# Fitting a nanobody to an NAD binding domain

The surface this nanobody covers is largely hydrophobic: a short strand, neighboring helices and nearby loops, with a few charged residues among them. It belongs to the NAD binding domain of a 6-phosphogluconate dehydrogenase family protein from Mycobacteriales.

Target sequence: MCVLGLGLIGGSIMRATAAAGREVFGYNRSVEGAHGARTEGFDASTDLSATLNRAADIEALIVLAVPMPALPNMLAHIRESAPTVR

Starting nanobody: QVQLQESGGGLVAAGGSLRLSCAASGNISRFASMGWYRQAPGKERELVASISRSGSTNYADSVKGRFTISRDNAKNTVYLAMASLKPEDTAVYYCAAARFPILLIGGEYAEVYHYWGQGTQVTVSS

Predicted starting complex, target first:
């Protein structure tokens, strides 16, 4: 599973997924949000393009956990990031 | 790089039929979804039909019952069978593919199409 946005909801999804024994990694725009997840032992990045390529490579489910006002911008960024097909 | 190439467009009389093909350079089983969009002059591009990796289909209301989307994984090709064509179906038809499913918090899925063909013209004469 790949979680985009590591606020309250995204962080909870990441913790629940890990507790279920499933692979999870995340993205957060802010360095502080990604660092906070990493100090909890989670795999988190501020690099959206690298995160999307990893999700495509392993065919991960992508969960959008960003606030509603940020949703159109996040979808646009995802649209512009063309993942590699192998 | 994924390449999508449409074929099968042309001029057809109203009430006629056409079959569009979309050949992919990559393995189409790796896409979460493939679909057909169309754009008439002066209008926005609109979804016509889509097919998921599992084979689930979705159609625009304006084409339900007349158009059928299908795929052949062995040939890396997606088809749009178009019947009972009307002048309002006149448009450039584009093949598109989405790499991954995106789940929204409310439990709905979003599709983001990264790969597009160059389009094929369909013209329906009255």
């Amino acid at each position: 599973m790949c979680v985009l946005g590591l606020g309250l909801i995204g962080g909870s999804i990441m913790r629940a997924t890990a507790a279920a024994g499933r692979e999870v990694f995340g993205y957060n725009r802010s360095v502080e949000g990604a660092h906070g997840a990493r100090t909890e032992g989670f795999d988190a990045s501020t690099d959206l393009s690298a995160t999307l390529n990893r999700a495509a490579d392993i065919e991960a489910l992508i969960v959008l956990a960003v606030p509603m006002p940020a949703l159109p911008n996040m979808l646009a960024h995802i649209r512009e990031s063309a993942p590699t097909v192998r | 790089q994924v390449q999508l190439q449409e074929s099968g467009g042309g001029l057809v009389a109203a009430g006629g039929s056409l079959r569009l093909s979309c050949a992919a350079s990559g393995n189409i089983s790796r896409f979460a979804s493939m679909g057909w969009y169309r754009q008439a002059p002066g209008k926005e591009r609109e979804l016509v039909a889509s097919i998921s990796r599992s084979g689930s289909t979705n159609y625009a209301d304006s084409v339900k019952g007349r158009f059928t989307i299908s795929r052949d994984n062995a040939k890396n090709t997606v088809y749009l069978a178009m019947a009972s064509l009307k002048p309002e179906d006149t448009a450039v038809y584009y093949c598109a593919a989405a790499r991954f499913p995106i789940l929204l918090i409310g439990g709905e899925y979003a599709e983001v199409y990264h790969y597009w063909g160059q389009g094929t013209q369909v013209t329906v004469s009255s």

All structures and outcomes here are computed, not measured. Numbering runs sequentially along each chain rather than following an antibody scheme. Every mutation is in the binder, and each design is compared with the baseline, the best design up to that point.

## p.Phe31Trp/p.Ile102Phe

Problem: What happens with larger, aromatic side chains in CDR1 and CDR3?

Solution: The pair is predicted to destabilize the complex severely. In the baseline, Phe31 rests on target Val85, and Ile102 sits among target Ile62, Leu64 and Ile78. The variant has no reliable modelled placement. Crowding is plausible, but neither mutation can be singled out.

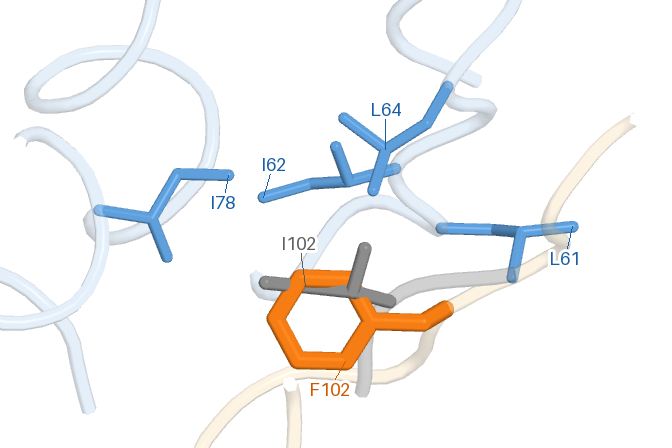
The p.Ile102Phe site near target Ile62, Leu64 and Ile78, with the old side chain gray, the new one orange and target residues blue. These views use one predicted model apiece and draw its polar contacts as dashes; a bond that most other predictions lack is treated as absent in the text.

## p.His114Asn

Problem: How does an amide compare with a ring late in CDR3?

Solution: The modelled interaction gets stronger, and Asn114 joins the baseline. His114 hydrogen-bonds to the target's Ile78 backbone and leans on Arg79, Ala82 and Pro83. Asparagine gives up that packing but bonds to the backbones of both Ile78 and Ser81, suggesting that a compact amide suits this helix end. Binder Phe100 and Pro101 also gain contact with target Ala55 and Leu61, respectively, while binder Tyr115 leaves Val85.

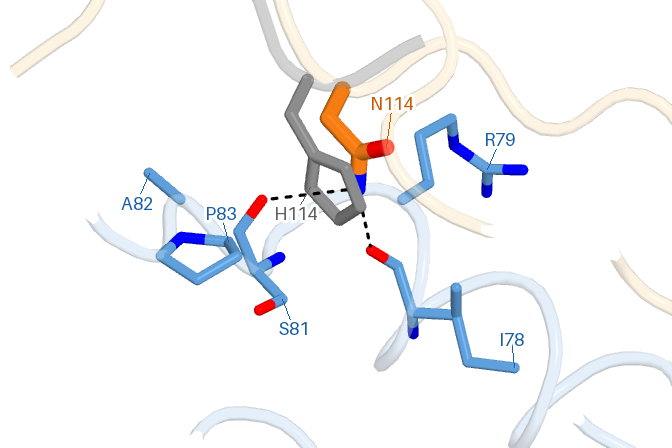
The p.His114Asn site beside target Ile78, Arg79 and Ser81.

## p.Arg30Ile/p.Ile105Asn

Problem: What if CDR1 loses a charge while CDR3 gains a polar group?

Solution: The calculation strongly disfavors this design and finds no convincing binding arrangement. Arg30 forms a salt bridge with target Glu59, which isoleucine cannot do. Asparagine replaces Ile105 against the target's nonpolar Ile9, Leu64 and Ala65. Either change could be costly.

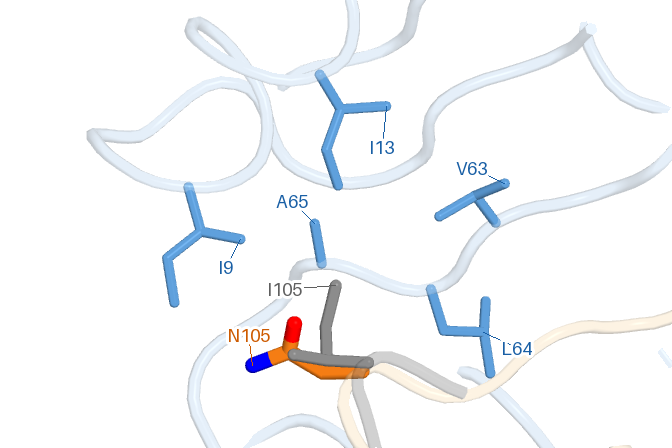
The p.Ile105Asn site near target Ile9, Leu64 and Ala65.

## p.Leu104Asn

Problem: Can a polar residue of similar size replace this CDR3 leucine?

Solution: The mutation is predicted to destabilize the complex. Leu104 lies against Leu64 on the target strand, whereas asparagine only grazes it. The likely cost is lost hydrophobic contact.

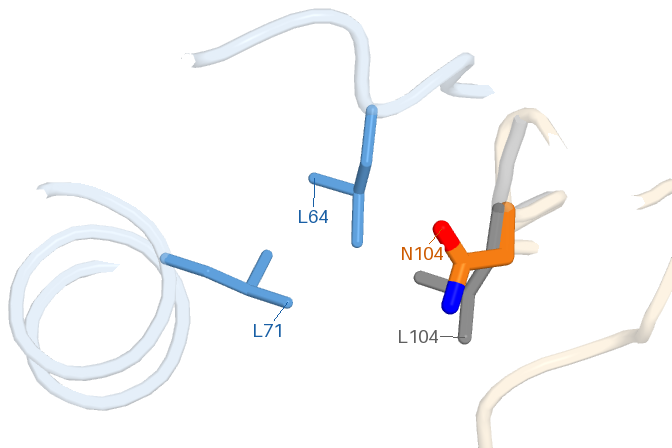
The p.Leu104Asn site near target Leu64 and Leu71.

## p.Ile102His

Problem: How does histidine fare in the middle of CDR3?

Solution: The modelled interaction gets much weaker, with no dependable fit. Ile102 nestles among target Ile62, Leu64 and Ile78, whose side chains offer no hydrogen-bond partners. A flat, polar ring probably matches neither their shape nor their chemistry.

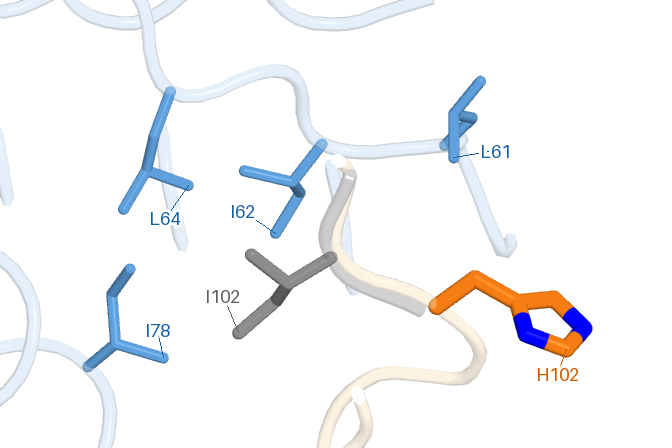
The p.Ile102His site among target Ile62, Leu64 and Ile78.

## p.Phe100Leu

Problem: What follows when a CDR3 aromatic becomes a smaller hydrophobe?

Solution: Leucine is heavily disfavored by the calculation. Phe100 spans a pocket formed by target Leu52, Ala55, Ala56, Ile62, Ile78 and Pro83. Leu100 reaches only Ala56 and Ile62, so being hydrophobic seems insufficient without the bulk to fill the space.

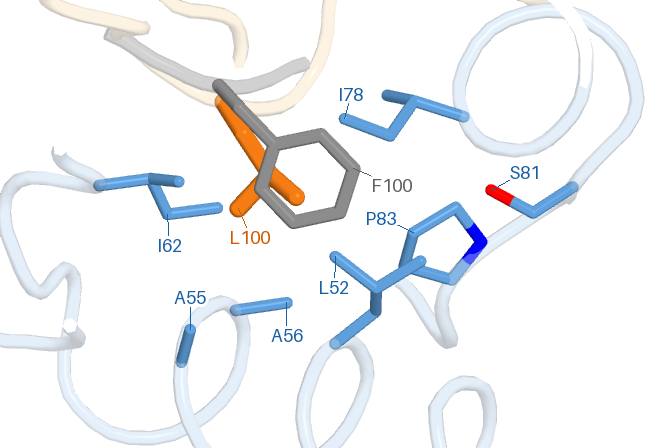
The p.Phe100Leu site with target Leu52, Ala56, Ile62, Ile78 and Pro83.

## p.Leu103Phe/p.Tyr115Asn

Problem: What if CDR3 gains a ring in one place and loses one in another?

Solution: A large destabilization is predicted, and the binder's position becomes uncertain. Leu103 touches target Leu61 and pairs its backbone with Ile62 and Leu64. Tyr115 covers target Ala82 and bonds to the Pro83 backbone. Phenylalanine might disturb the pairing, or asparagine might cover too little.

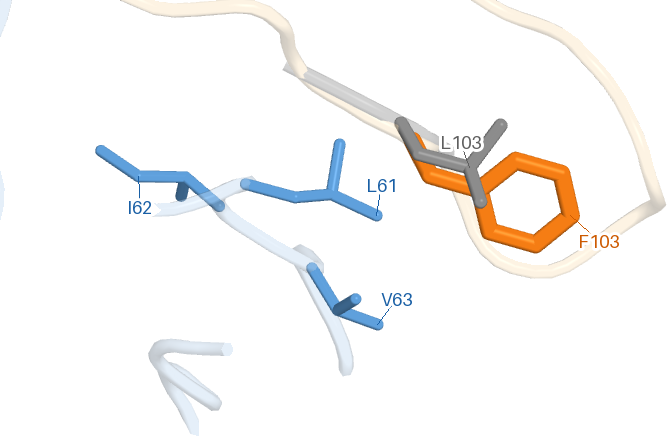
The p.Leu103Phe site along target Leu61, Ile62 and Val63.

## p.Phe100Ala/p.Tyr113His

Problem: What comes of shrinking two CDR3 aromatics?

Solution: The modelled interaction weakens sharply, and no trustworthy complex emerges. Phe100 fills its pocket, while Tyr113 merely brushes target Arg79. Given the leucine result, an emptied pocket is the likelier cause, though His113 may contribute.

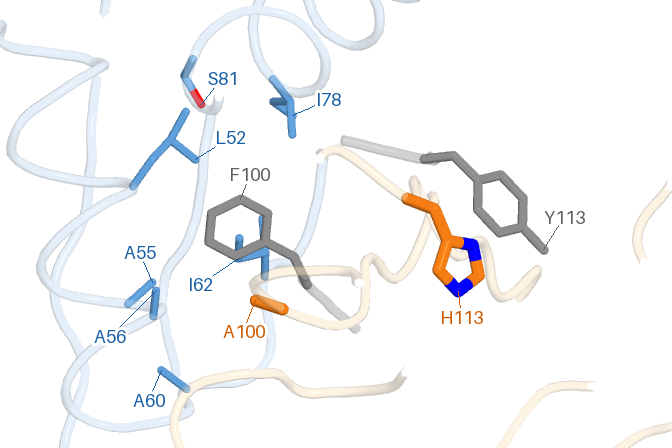
The p.Phe100Ala/p.Tyr113His design near target Leu52, Ala56, Ile62 and Ile78.

## p.Pro101Tyr/p.Asn114Ala

Problem: How does CDR3 respond to tyrosine for proline and alanine for asparagine?

Solution: This combination is strongly disfavored, and the calculation cannot place it with confidence. Pro101 touches target Leu61 and forms a backbone hydrogen bond with Ile62, and its ring may help shape the loop. Alanine lacks the amide that Asn114 offers the target's Ile78 and Ser81 backbones. Both losses could matter.

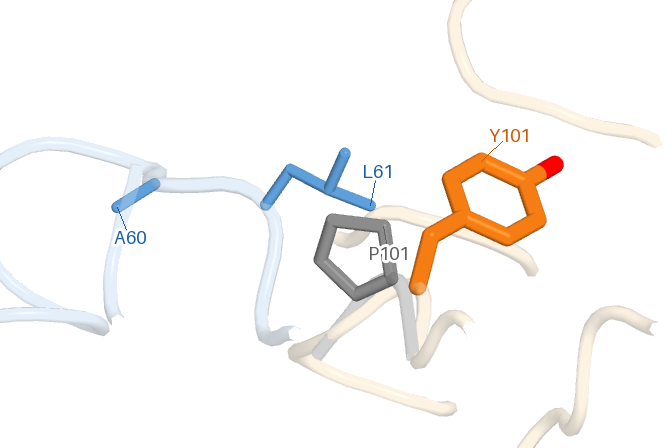
The p.Pro101Tyr site beside target Ala60 and Leu61.

## p.Phe100Trp/p.Leu103Ile

Problem: What do a larger ring and a leucine isomer do in CDR3?

Solution: Together they are predicted to stabilize the complex, and both enter the baseline. Trp100 keeps phenylalanine's contacts, reaches target Ser81 and hydrogen-bonds to the Leu52 backbone, presumably through its indole NH. Ile103 retains the Leu61 contact and backbone pairing while adding target Val63, and its branched shape generally suits strands. The credit cannot be divided.

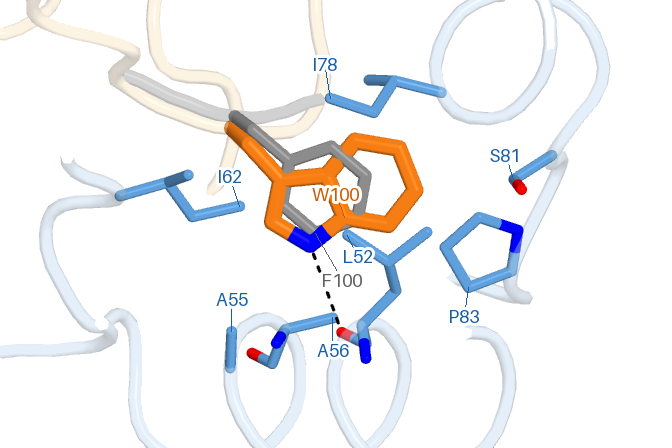
The p.Phe100Trp site with target Leu52, Ala56, Ile62, Ile78 and Ser81.

## p.Trp100Phe/p.Pro101Tyr

Problem: What if phenylalanine returns, now with a tyrosine next door?

Solution: The modelled interaction gets weaker. Phe100 lacks tryptophan's bond to target Leu52 and its contact with Ala55, while Tyr101 preserves proline's contacts. Binder Arg30, Phe31 and Ile102 also lose their links to target Ala56, Val85 and Ile62, respectively. This fits a preference for tryptophan without isolating it.

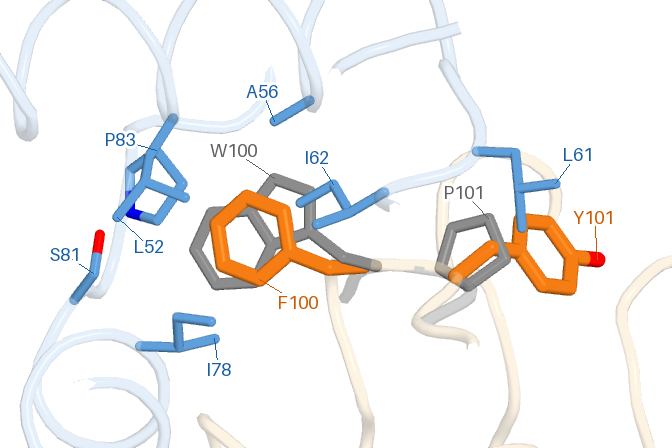
The p.Trp100Phe/p.Pro101Tyr design near target Leu52, Leu61 and Ile62.

## p.Arg30Ser/p.Trp100Gly

Problem: How do very small residues fare in CDR1 and CDR3?

Solution: They are predicted to destabilize the complex greatly, leaving no credible docking arrangement. Arg30 pairs with target Glu59 and bonds to the Ala56 and Asp57 backbones, but serine has neither its charge nor its reach. Glycine leaves nothing to fill the Trp100 pocket. Either loss might suffice.

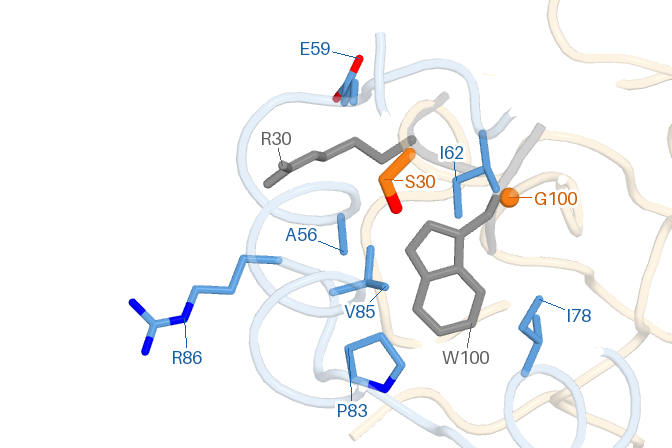
The p.Arg30Ser/p.Trp100Gly variant laid onto the baseline's pose, near target Ala56, Glu59, Ile62 and Ile78.

## p.Asn27Asp/p.Pro101Trp

Problem: What is the effect of an acid in CDR1 and another tryptophan in CDR3?

Solution: The calculation disfavors the pair. Asn27 skims target Val85 and Arg86, and Asp27 skims only Val85. Trp101 keeps proline's contact with Leu61 and backbone bond to Ile62. These small differences do not explain the result.

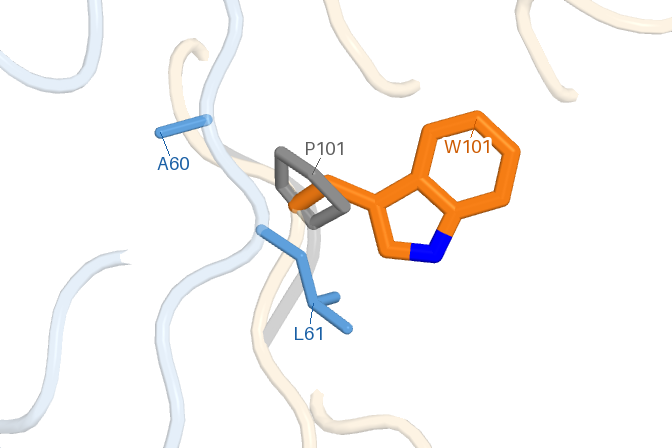
The p.Pro101Trp site beside target Ala60 and Leu61.

## p.Ile105Thr

Problem: What happens when this CDR3 isoleucine becomes smaller and more polar?

Solution: The modelled interaction is essentially unchanged, and the baseline keeps Ile105. Threonine loses target Leu64 but still touches Ile9 and Ala65. Its similar branching may preserve enough packing to make some polarity tolerable.

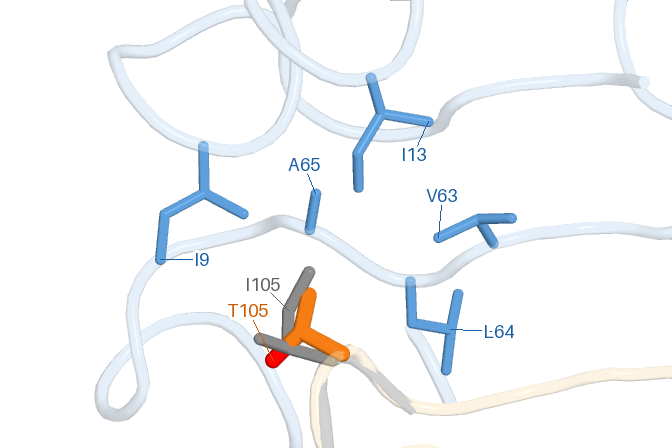
The p.Ile105Thr site near target Ile9, Leu64 and Ala65.

## p.Pro101Ile/p.Ile102Phe

Problem: How do two neighboring, larger hydrophobes fare in CDR3?

Solution: The predicted complex is far less stable. Ile101 loses proline's Leu61 contact and backbone bond, only just reaching target Ile62. Phe102 keeps isoleucine's partners and adds Leu52. Binder Arg30 loses its salt bridge and its bonds to Ala56 and Asp57, while binder Arg53 meets target Glu59 and binder Arg99 pairs with Asp57. The interface appears to shift, with new contacts failing to compensate.

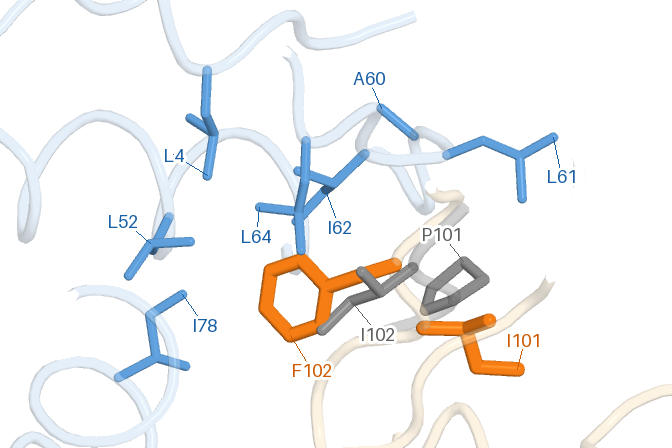
The p.Pro101Ile/p.Ile102Phe design near target Leu52, Leu61, Ile62 and Ile78.

## p.Arg99Thr/p.Ala110Leu

Problem: What if one CDR3 side chain shrinks while another grows?

Solution: The calculation favors this design, which becomes the baseline. Arg99 touches target Ala56, Pro83 and Val85 and bonds to the Ala56 backbone, whereas Thr99 keeps only Pro83. Ala110 has no consistent partner, but Leu110 reaches Leu75 on a target helix. Binder Tyr115 gains packing against Pro83, while binder Val2 and Phe31 leave Val85. New hydrophobic contact may outweigh the losses, though neither mutation is tested alone.

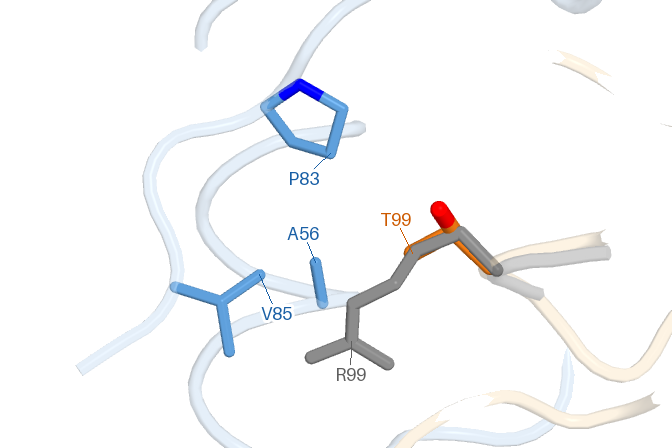
The p.Arg99Thr site near target Ala56, Pro83 and Val85.

## p.Thr99Ile/p.Asn114Tyr

Problem: What do bulkier residues do at both ends of CDR3?

Solution: The modelled interaction gets far weaker, with no well-defined placement. Thr99 rests on target Pro83, and Asn114 lies against Arg79 while bonding to the Ser81 backbone. Tyrosine may be too large to reproduce that bond, and isoleucine may add crowding.

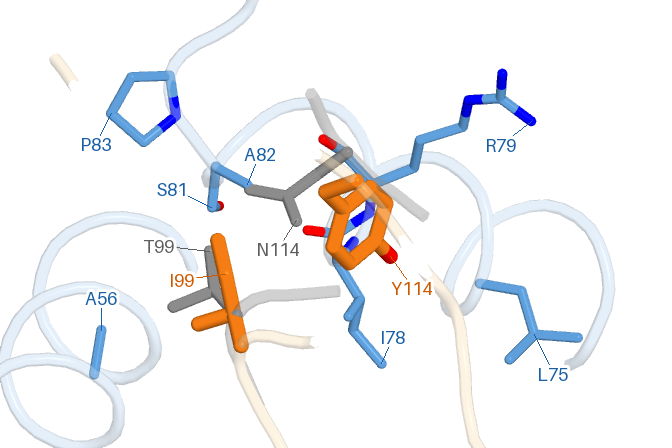
The p.Thr99Ile/p.Asn114Tyr design near target Arg79, Ser81 and Pro83.

## The resulting nanobody

The best design carries p.Arg99Thr/p.Phe100Trp/p.Leu103Ile/p.Ala110Leu/p.His114Asn. The calculation favors it by a wide margin over the start and models its interface with confidence.

Final sequence: QVQLQESGGGLVAAGGSLRLSCAASGNISRFASMGWYRQAPGKERELVASISRSGSTNYADSVKGRFTISRDNAKNTVYLAMASLKPEDTAVYYCAAATWPIILIGGEYLEVYNYWGQGTQVTVSS

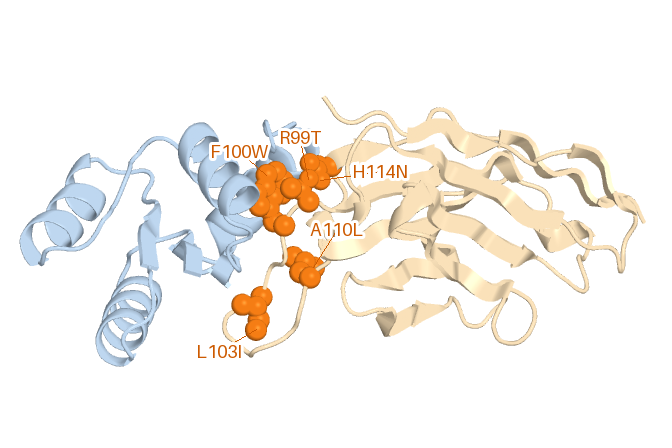
The whole final complex, with the target pale blue, the binder pale orange and side chains that differ from the start as orange spheres.

## What this target wants

The predictions favor a hydrophobic CDR3 whose backbone, at binder positions 101 and 103, pairs with the target strand at Ile62 and Leu64. Position 100 needs a large aromatic for the pocket between target Leu52, Ile62, Ile78 and Pro83, with tryptophan in the best design. Aliphatic side chains suit 102 to 104, while 105 accepts isoleucine or threonine.

Around this core, the predictions favor a compact amide at binder position 114, facing the target backbone near Ser81. They also favor Thr99 and Leu110 as a pair, against target Pro83 and Leu75. Binder Arg30, paired with target Glu59, along with Pro101 and Tyr115, looks worth keeping, although each is only ever replaced alongside another mutation.

The changes the calculation most clearly disfavors are a smaller side chain at 100, histidine at 102 and asparagine at 104. Phenylalanine at 102 or 103 also calls for caution, since it appears only in strongly disfavored combinations.